Designing a nanobody against ribosomal protein uS8

The target is small ribosomal subunit protein uS8 from Candidatus Levybacteria: MHSVSDCIIRIKNACASRRQDVVLPVTRMNKQICEVLMRQGFLVGYKKETVLGKKVFQAEIKRVRRVAAFTDVVLYSKPSLRIYVGLNDFKKVLRGKGSAIISTSKGVMTVEEAKKKGVGGELLFKVW

The starting nanobody, numbered sequentially along its chain, is: EVQLVESGGGLVQAGGSLRLSCVASGISLRNSMLAWYRQPPGNERDWVATIDPTRTFYADSVKGRFTVSRDNAKNTLYLQMNSLEPEDTATYYCWDNDHKIWGQGTLVTVSS

In silico complex, binder last:
Amino acid sequence: MHSVSDCIIRIKNACASRRQDVVLPVTRMNKQICEVLMRQGFLVGYKKETVLGKKVFQAEIKRVRRVAAFTDVVLYSKPSLRIYVGLNDFKKVLRGKGSAIISTSKGVMTVEEAKKKGVGGELLFKVW
Amino acid sequence: EVQLVESGGGLVQAGGSLRLSCVASGISLRNSMLAWYRQPPGNERDWVATIDPTRTFYADSVKGRFTVSRDNAKNTLYLQMNSLEPEDTATYYCWDNDHKIWGQGTLVTVSS
Repeated sequence: MHSVSDCIIRIKNACASRRQDVVLPVTRMNKQICEVLMRQGFLVGYKKETVLGKKVFQAEIKRVRRVAAFTDVVLYSKPSLRIYVGLNDFKKVLRGKGSAIISTSKGVMTVEEAKKKGVGGELLFKVW
Repeated sequence: EVQLVESGGGLVQAGGSLRLSCVASGISLRNSMLAWYRQPPGNERDWVATIDPTRTFYADSVKGRFTVSRDNAKNTLYLQMNSLEPEDTATYYCWDNDHKIWGQGTLVTVSS
């Protein structure tokens, strides 16, 4: 399972099940995904916990009037097909609703943030 | 015209304390989800703390040492930093999630 897909699908499922939080593997990628989702208002914070002898991130879901701010996700890059976008592609990627998330040499960020930094990268998913 | 301005950074010895301020103009911070981030020299910007709207959350590395708060009357977000360590050296940025705006940053240097 692609670790990015696993992370964002766990978040989607936790939101659908009306959970307050979600448990994620402790990885640098998952930390960066949590932080971009916090900047976008889908998560409030995260912390390391130990559950059954295993370290995990426990991330708290942002809710507005008891409804999760997170609605849905569309996945792009997969292990069998990595999708890379450059600055020329951003206009197409920015169309429509949601925040497009990209992995760059400067970290995981939104495509808007990547545009301001002048970097391209691997298009991961779009969330709304 | 919307602006966030951080202040209170500087040079401090390990074990010391600093209080950072982030003053907003052109917008109200009331009821916003607000956060502090920091960027160590040569590294990525890391999350430090969140307040939303009254609940607080902290990164593991600062829990128990840092306190985030807001003063709605002064339209100001604060970060009280105690028991500072050299690893806390970074440029600190405030973030207003509701208005999607960053401050310009204030440098904190912790010497050993």

Every structure and binding outcome here is a computed prediction, and none comes from an assay.

We begin with M33->L in the binder's CDR1 and D52->F in CDR2. M33 rests against the target's V44 and K62, and D52 forms a salt bridge with K62. Basically, the pair pushes predicted binding sharply upward, and this variant becomes the working design. L33 keeps methionine's partners, while F52 trades the salt bridge for packing against V44 and K62. Better burial of the valine and the lysine's hydrocarbon stem may explain the gain, though neither mutation can be credited alone.

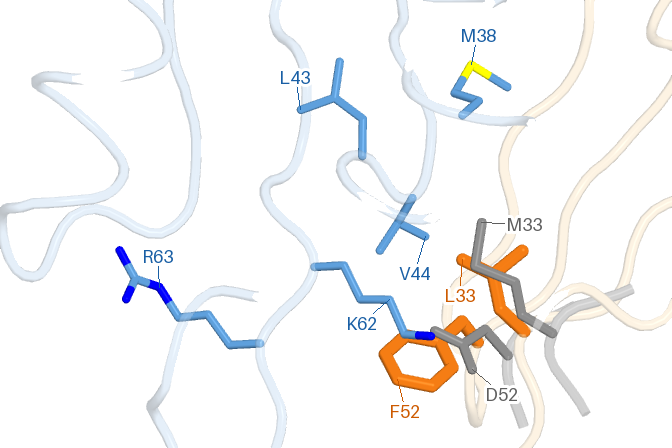
M33->L and D52->F near target V44 and K62, with old side chains gray, new ones orange and target residues blue. Each close-up shows one of several predicted models, with close polar atoms joined by dashes; some don't hold up in repeat predictions, and the text doesn't count them.

Next come L33->F and F57->L. L33 touches the target's V44 and K62, while F57, in CDR2, lies across its strand residues V44, G45, Y46 and E60. Predicted engagement is greatly reduced relative to the working design. No reliable pose emerges, so we can only speculate that a ring crowds position 33 or that leucine covers too little of the strands.

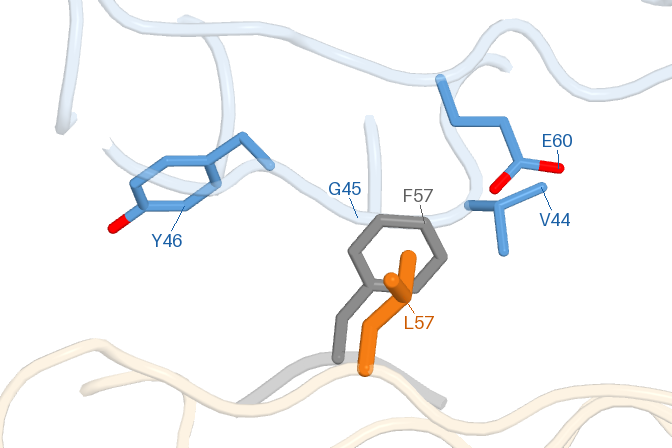
F57->L beside target V44, G45, Y46 and E60.

Now consider F57->W, at the same strand contact, with D98->Y in CDR3, where aspartate pairs with the target's K62. With these mutations, predicted affinity falls steeply. The model cannot place the binder with confidence. Tyrosine gives up the charge that complements K62, a plausible cost, but the two effects cannot be separated here.

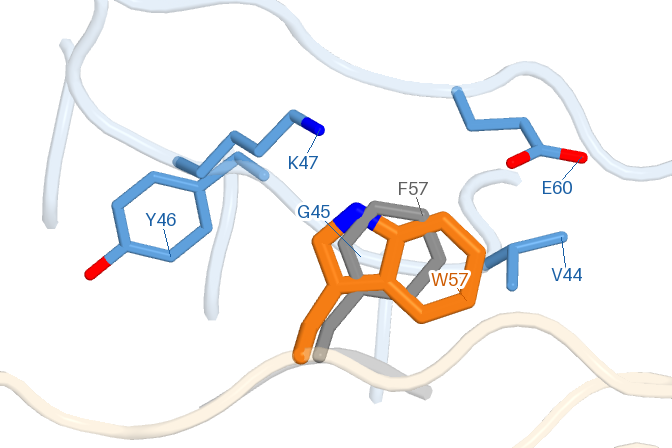
F57->W beside target V44, Y46, K47 and E60.

F52->M and F57->M replace the two rings that flank the target's V44 and reach its K62 and E60, respectively. They render the binder much less potent in the prediction, with no dependable pose. Methionine is hydrophobic but flexible, and may not supply the flat surface of a ring.

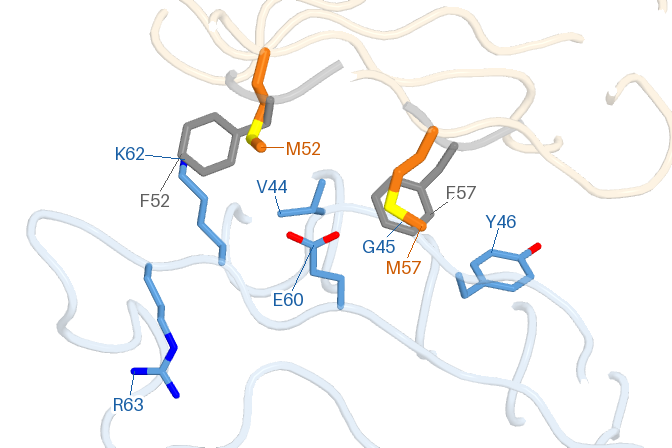
F52->M and F57->M around target V44, E60 and K62.

L33->I shifts the branch point of a side chain touching the target's V44 and K62, and F57->L removes the ring from the strands. Together they drive predicted binding far downward, leaving the pose uncertain. Both variants with L57 fare badly, which casts suspicion on it, although each also alters position 33.

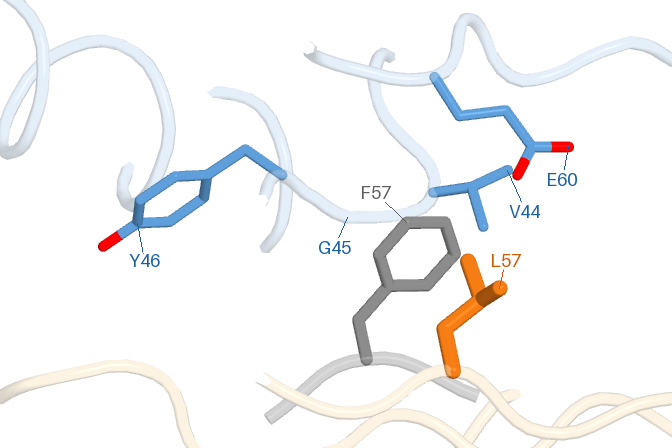
F57->L against target V44, G45, Y46 and E60.

F57->W now comes with N97->T in CDR3. F57 covers the target's strands, and N97 hydrogen-bonds to the backbone of its helix residues M38 and R39. Predicted engagement improves, and this becomes the working design. W57 keeps the same partners with a broader ring. T97 only grazes the helix end, but the binder's W95 gains a hydrogen bond to the R39 backbone, and its framework residue E44 reaches the target's K106. Either mutation could be responsible. Since W57 is tolerated here, D98->Y looks the likelier culprit in the earlier pairing.

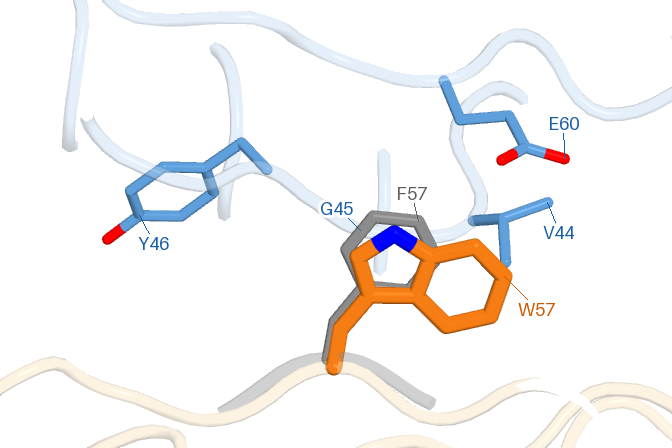
F57->W over target V44, G45, Y46 and E60.

Take W57->H with K100->E. W57 spans the target's strands, and K100, in CDR3, hydrogen-bonds to the backbone of its Q40. Affinity is expected to decrease greatly, and no convincing pose is found. Histidine offers a smaller, more polar ring, while glutamate cannot donate lysine's side-chain hydrogen bond, so either could hurt.

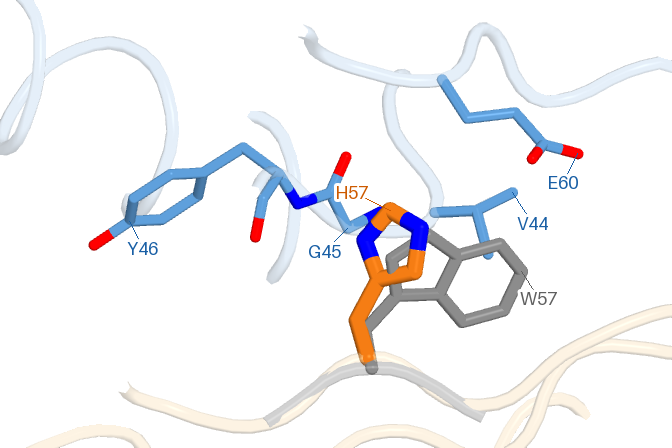
W57->H laid onto the working design's pose, near target V44, G45, Y46 and E60.

F52->D and W57->F restore starting residues where the rings pack against the target's K62 and strands, respectively. The computed result is a far less potent binder. D52 scarcely brushes V44 and forms no salt bridge, F57 loses Y46, and the binder's K100 gives up its hydrogen bond to Q40. Packing seems to be surrendered with little in return.

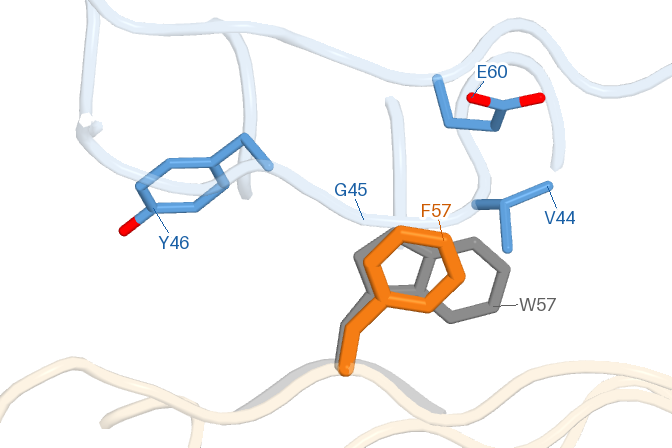
W57->F beside target V44, G45, Y46 and E60.

L33->R and W57->N put polar groups in place of two side chains that cover the target's V44. Basically, predicted binding drops a long way, and the pose is unresolved. Arginine would bring positive charge near the target's K62, and asparagine would probably leave much of the strand surface bare.

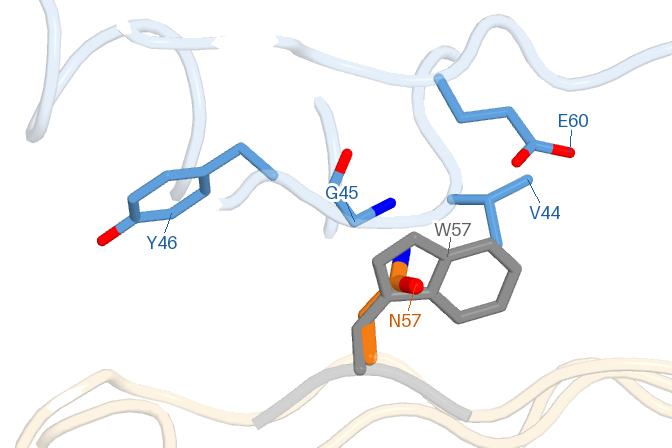
W57->N laid onto the working design's pose, by target V44, G45, Y46 and E60.

Next, L33->I accompanies W95->E. L33 contacts the target's V44 and K62, while W95, in CDR3, packs against its R39 and bonds to that residue's backbone. Modelled engagement is much reduced, without a trustworthy pose. Glutamate could in principle pair with arginine, but it lacks tryptophan's broad face and hydrogen-bond donor. Isoleucine may share the blame.

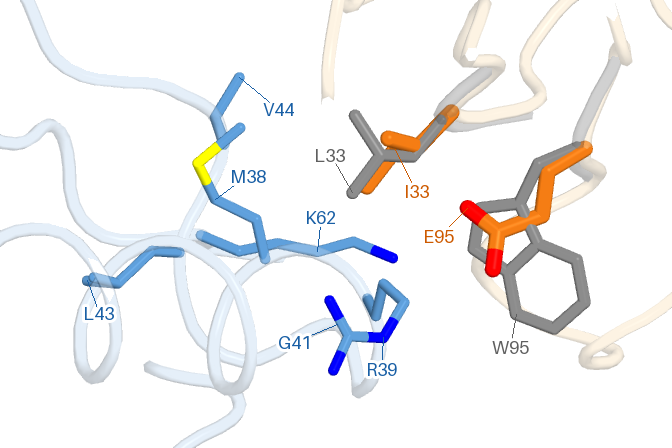
L33->I and W95->E laid onto the working design's pose, near target M38, R39, V44 and K62.

F52->L and D98->E both concern the target's K62, which F52 packs against and D98 pairs with. In this event, affinity will probably decrease a great deal. With no settled pose, contacts cannot explain why. Notice that preserving hydrophobicity and charge need not preserve shape and reach.

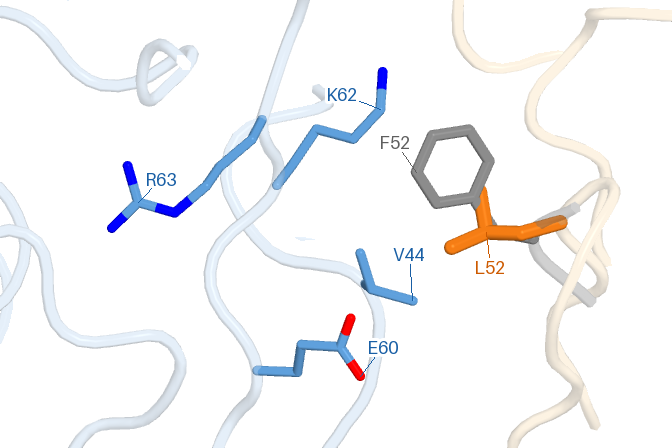
F52->L near target V44, E60 and K62.

W57->N removes the ring from the target's strands, and T97->N replaces a residue that only skims its M38 to G41. The pair renders the binder far weaker in the model, which offers no firm pose. Asparagine is already present at 97 in an earlier working design, so the missing ring is the stronger suspect.

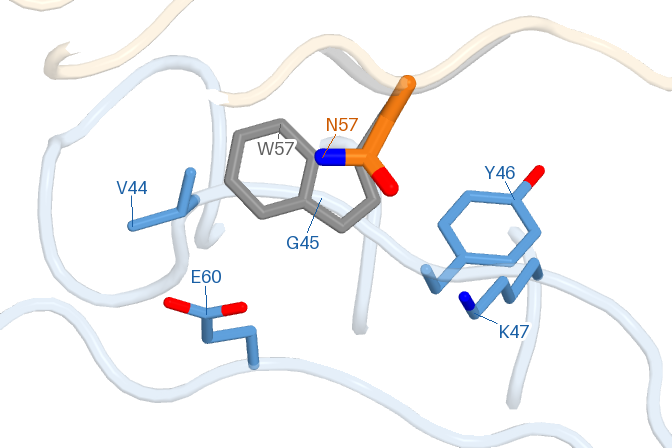
W57->N laid onto the working design's pose, near target V44, Y46, K47 and E60.

Now F52->D is paired with W57->Y, changing the rings at the target's K62 and on its strands. Predicted binding moves downward. Y57 packs against V44 and E60 and hydrogen-bonds to E60, but D52 finds no lasting partner, and the binder's D60 and D98 lose salt bridges to the target's K48 and K62. The loss is milder than with D52 and F57, suggesting that tyrosine's hydroxyl helps.

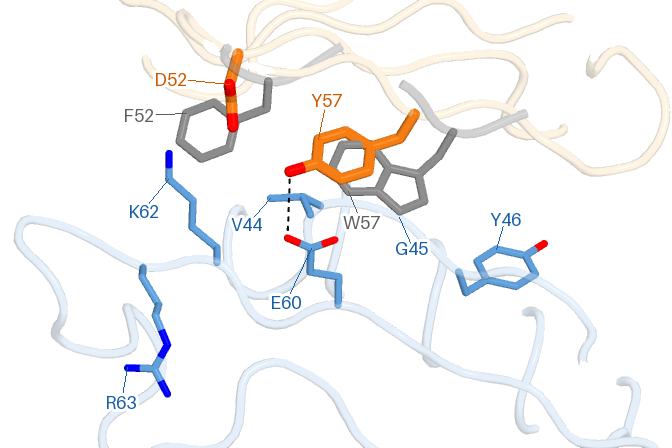
W57->Y and F52->D near target V44, E60 and K62.

Consider T50->M and K100->T. T50, in CDR2, sits against the target's V44, and K100 bonds to the backbone of its Q40. Computed engagement falls well below the working design's, and the placement is unreliable. Methionine may be too long for its space, or threonine too short to reach Q40.

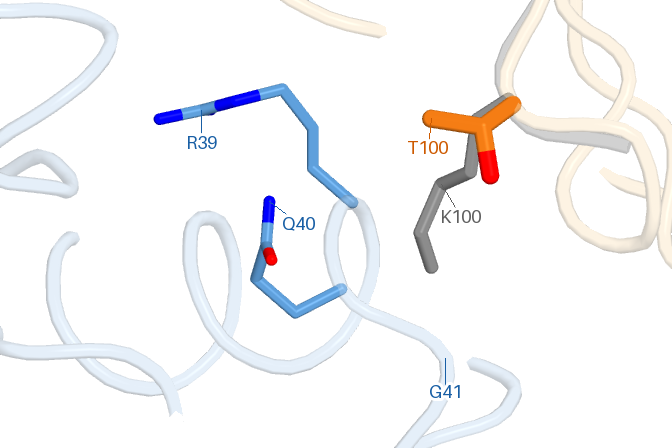
K100->T laid onto the working design's pose, near target R39, Q40 and G41.

F52->S comes with D98->E, altering both the ring and the salt bridge at the target's K62. Affinity is predicted to decrease markedly. E98 keeps the salt bridge, whereas S52 makes no stable contact. The likelier cost is therefore at 52, where serine offers neither bulk nor charge.

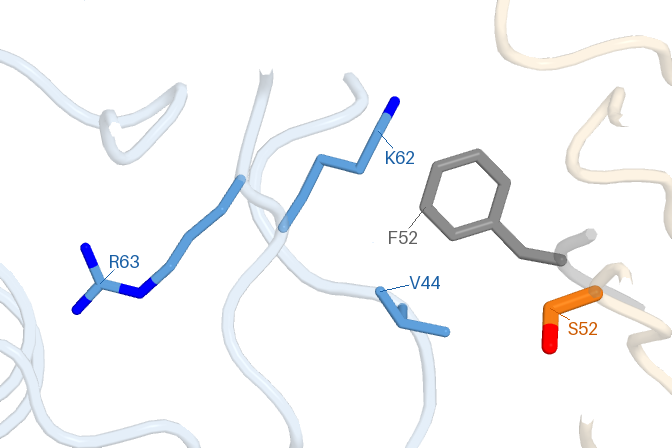
F52->S near target V44, K62 and R63.

Next are F52->D and P53->G. F52 packs against the target's V44 and K62, while its neighbor P53 has no persistent target contact. These render the binder more potent in the prediction, and the variant becomes the working design. D52 now forms a salt bridge with K62, although G53 itself makes no steady contact. In the binder's framework, D46 pairs with the target's K31 and W47 gains a backbone hydrogen bond to E35, while E44 and D60 lose salt bridges. Glycine may free the loop to aim the aspartate, though the earlier variants reintroducing D52 also gave up W57, so that remains an inference.

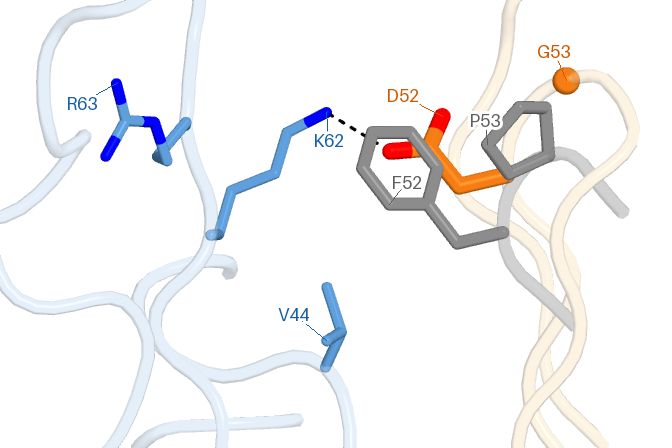
F52->D and P53->G near target V44, K62 and R63.

We turn to W57->F with T97->N. W57 now packs against the target's V44 and E60 and hydrogen-bonds to E60, while T97 lightly touches the helix end. Basically, the pair sends predicted binding steeply downward. F57 keeps the packing but cannot make the hydrogen bond. N97 bonds to the backbone of the target's G41, yet the binder's W95 loses its bond to R39 and its W47 loses hold of E35. The new bond apparently does not repay these losses.

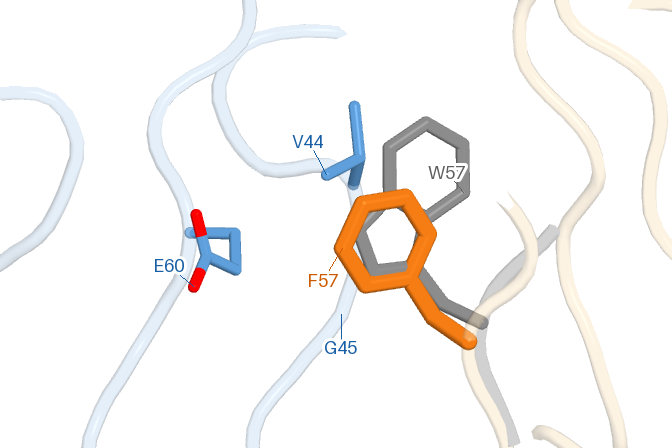
W57->F beside target V44, G45 and E60.

T97->N is also tried with H99->Q in CDR3. T97 grazes the target's M38 to G41, and H99 has no steady partner. Predicted engagement is greatly reduced. N97 again bonds to the G41 backbone, and W95 again loses its bond to R39, while the binder's T50 stops packing against V44. Q99 makes no lasting contact. The repetition suggests that asparagine unsettles the neighboring W95, although an indirect effect of Q99 cannot be excluded.

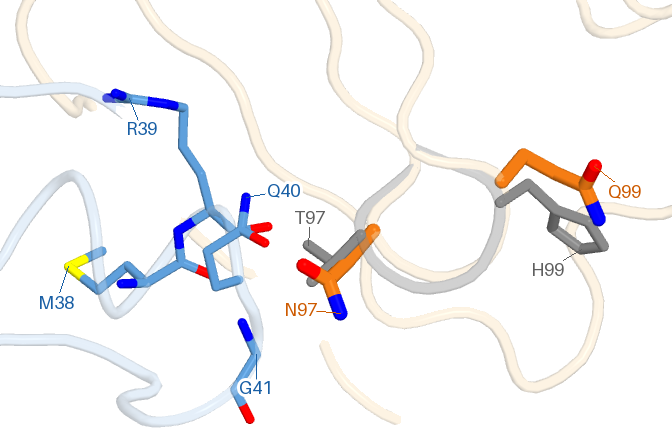
T97->N and H99->Q near target M38, R39, Q40 and G41.

The best design carries M33->L, P53->G, F57->W and N97->T, with aspartate restored at 52. It has a confidently modelled interface and is predicted to bind far better than the start. Its sequence is: EVQLVESGGGLVQAGGSLRLSCVASGISLRNSLLAWYRQPPGNERDWVATIDGTRTWYADSVKGRFTVSRDNAKNTLYLQMNSLEPEDTATYYCWDTDHKIWGQGTLVTVSS

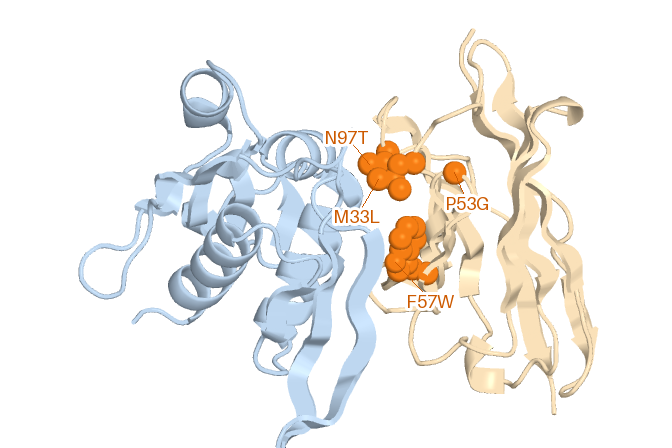
The final complex, with the target pale blue, the binder pale orange and side chains that differ from the start as orange spheres.

On the target's strands, the predictions favor a large aromatic residue at binder position 57, preferably tryptophan, which covers V44 and can donate a hydrogen bond to E60. The binder's T50 and R55 support this patch. At the target's K62, they favor leucine at 33 and either phenylalanine at 52 or aspartate followed by glycine, with D98 retained.

On the helix, the favored arrangement surrounds the target's R39 with the binder's Y37, W95 and W102, keeps threonine at 97, and places K100 against Q40. The framework contributes too, with W47 against the target's E35, M38, G45 and Y46, and acidic E44 and D46 facing its R28 and K31.

The predictions argue against nonaromatic or small polar residues at 57, serine at 52, a return to asparagine at 97, and replacing W95 or K100. Because every mutation is tested in a pair, these preferences are firmest where several variants agree, as at position 57.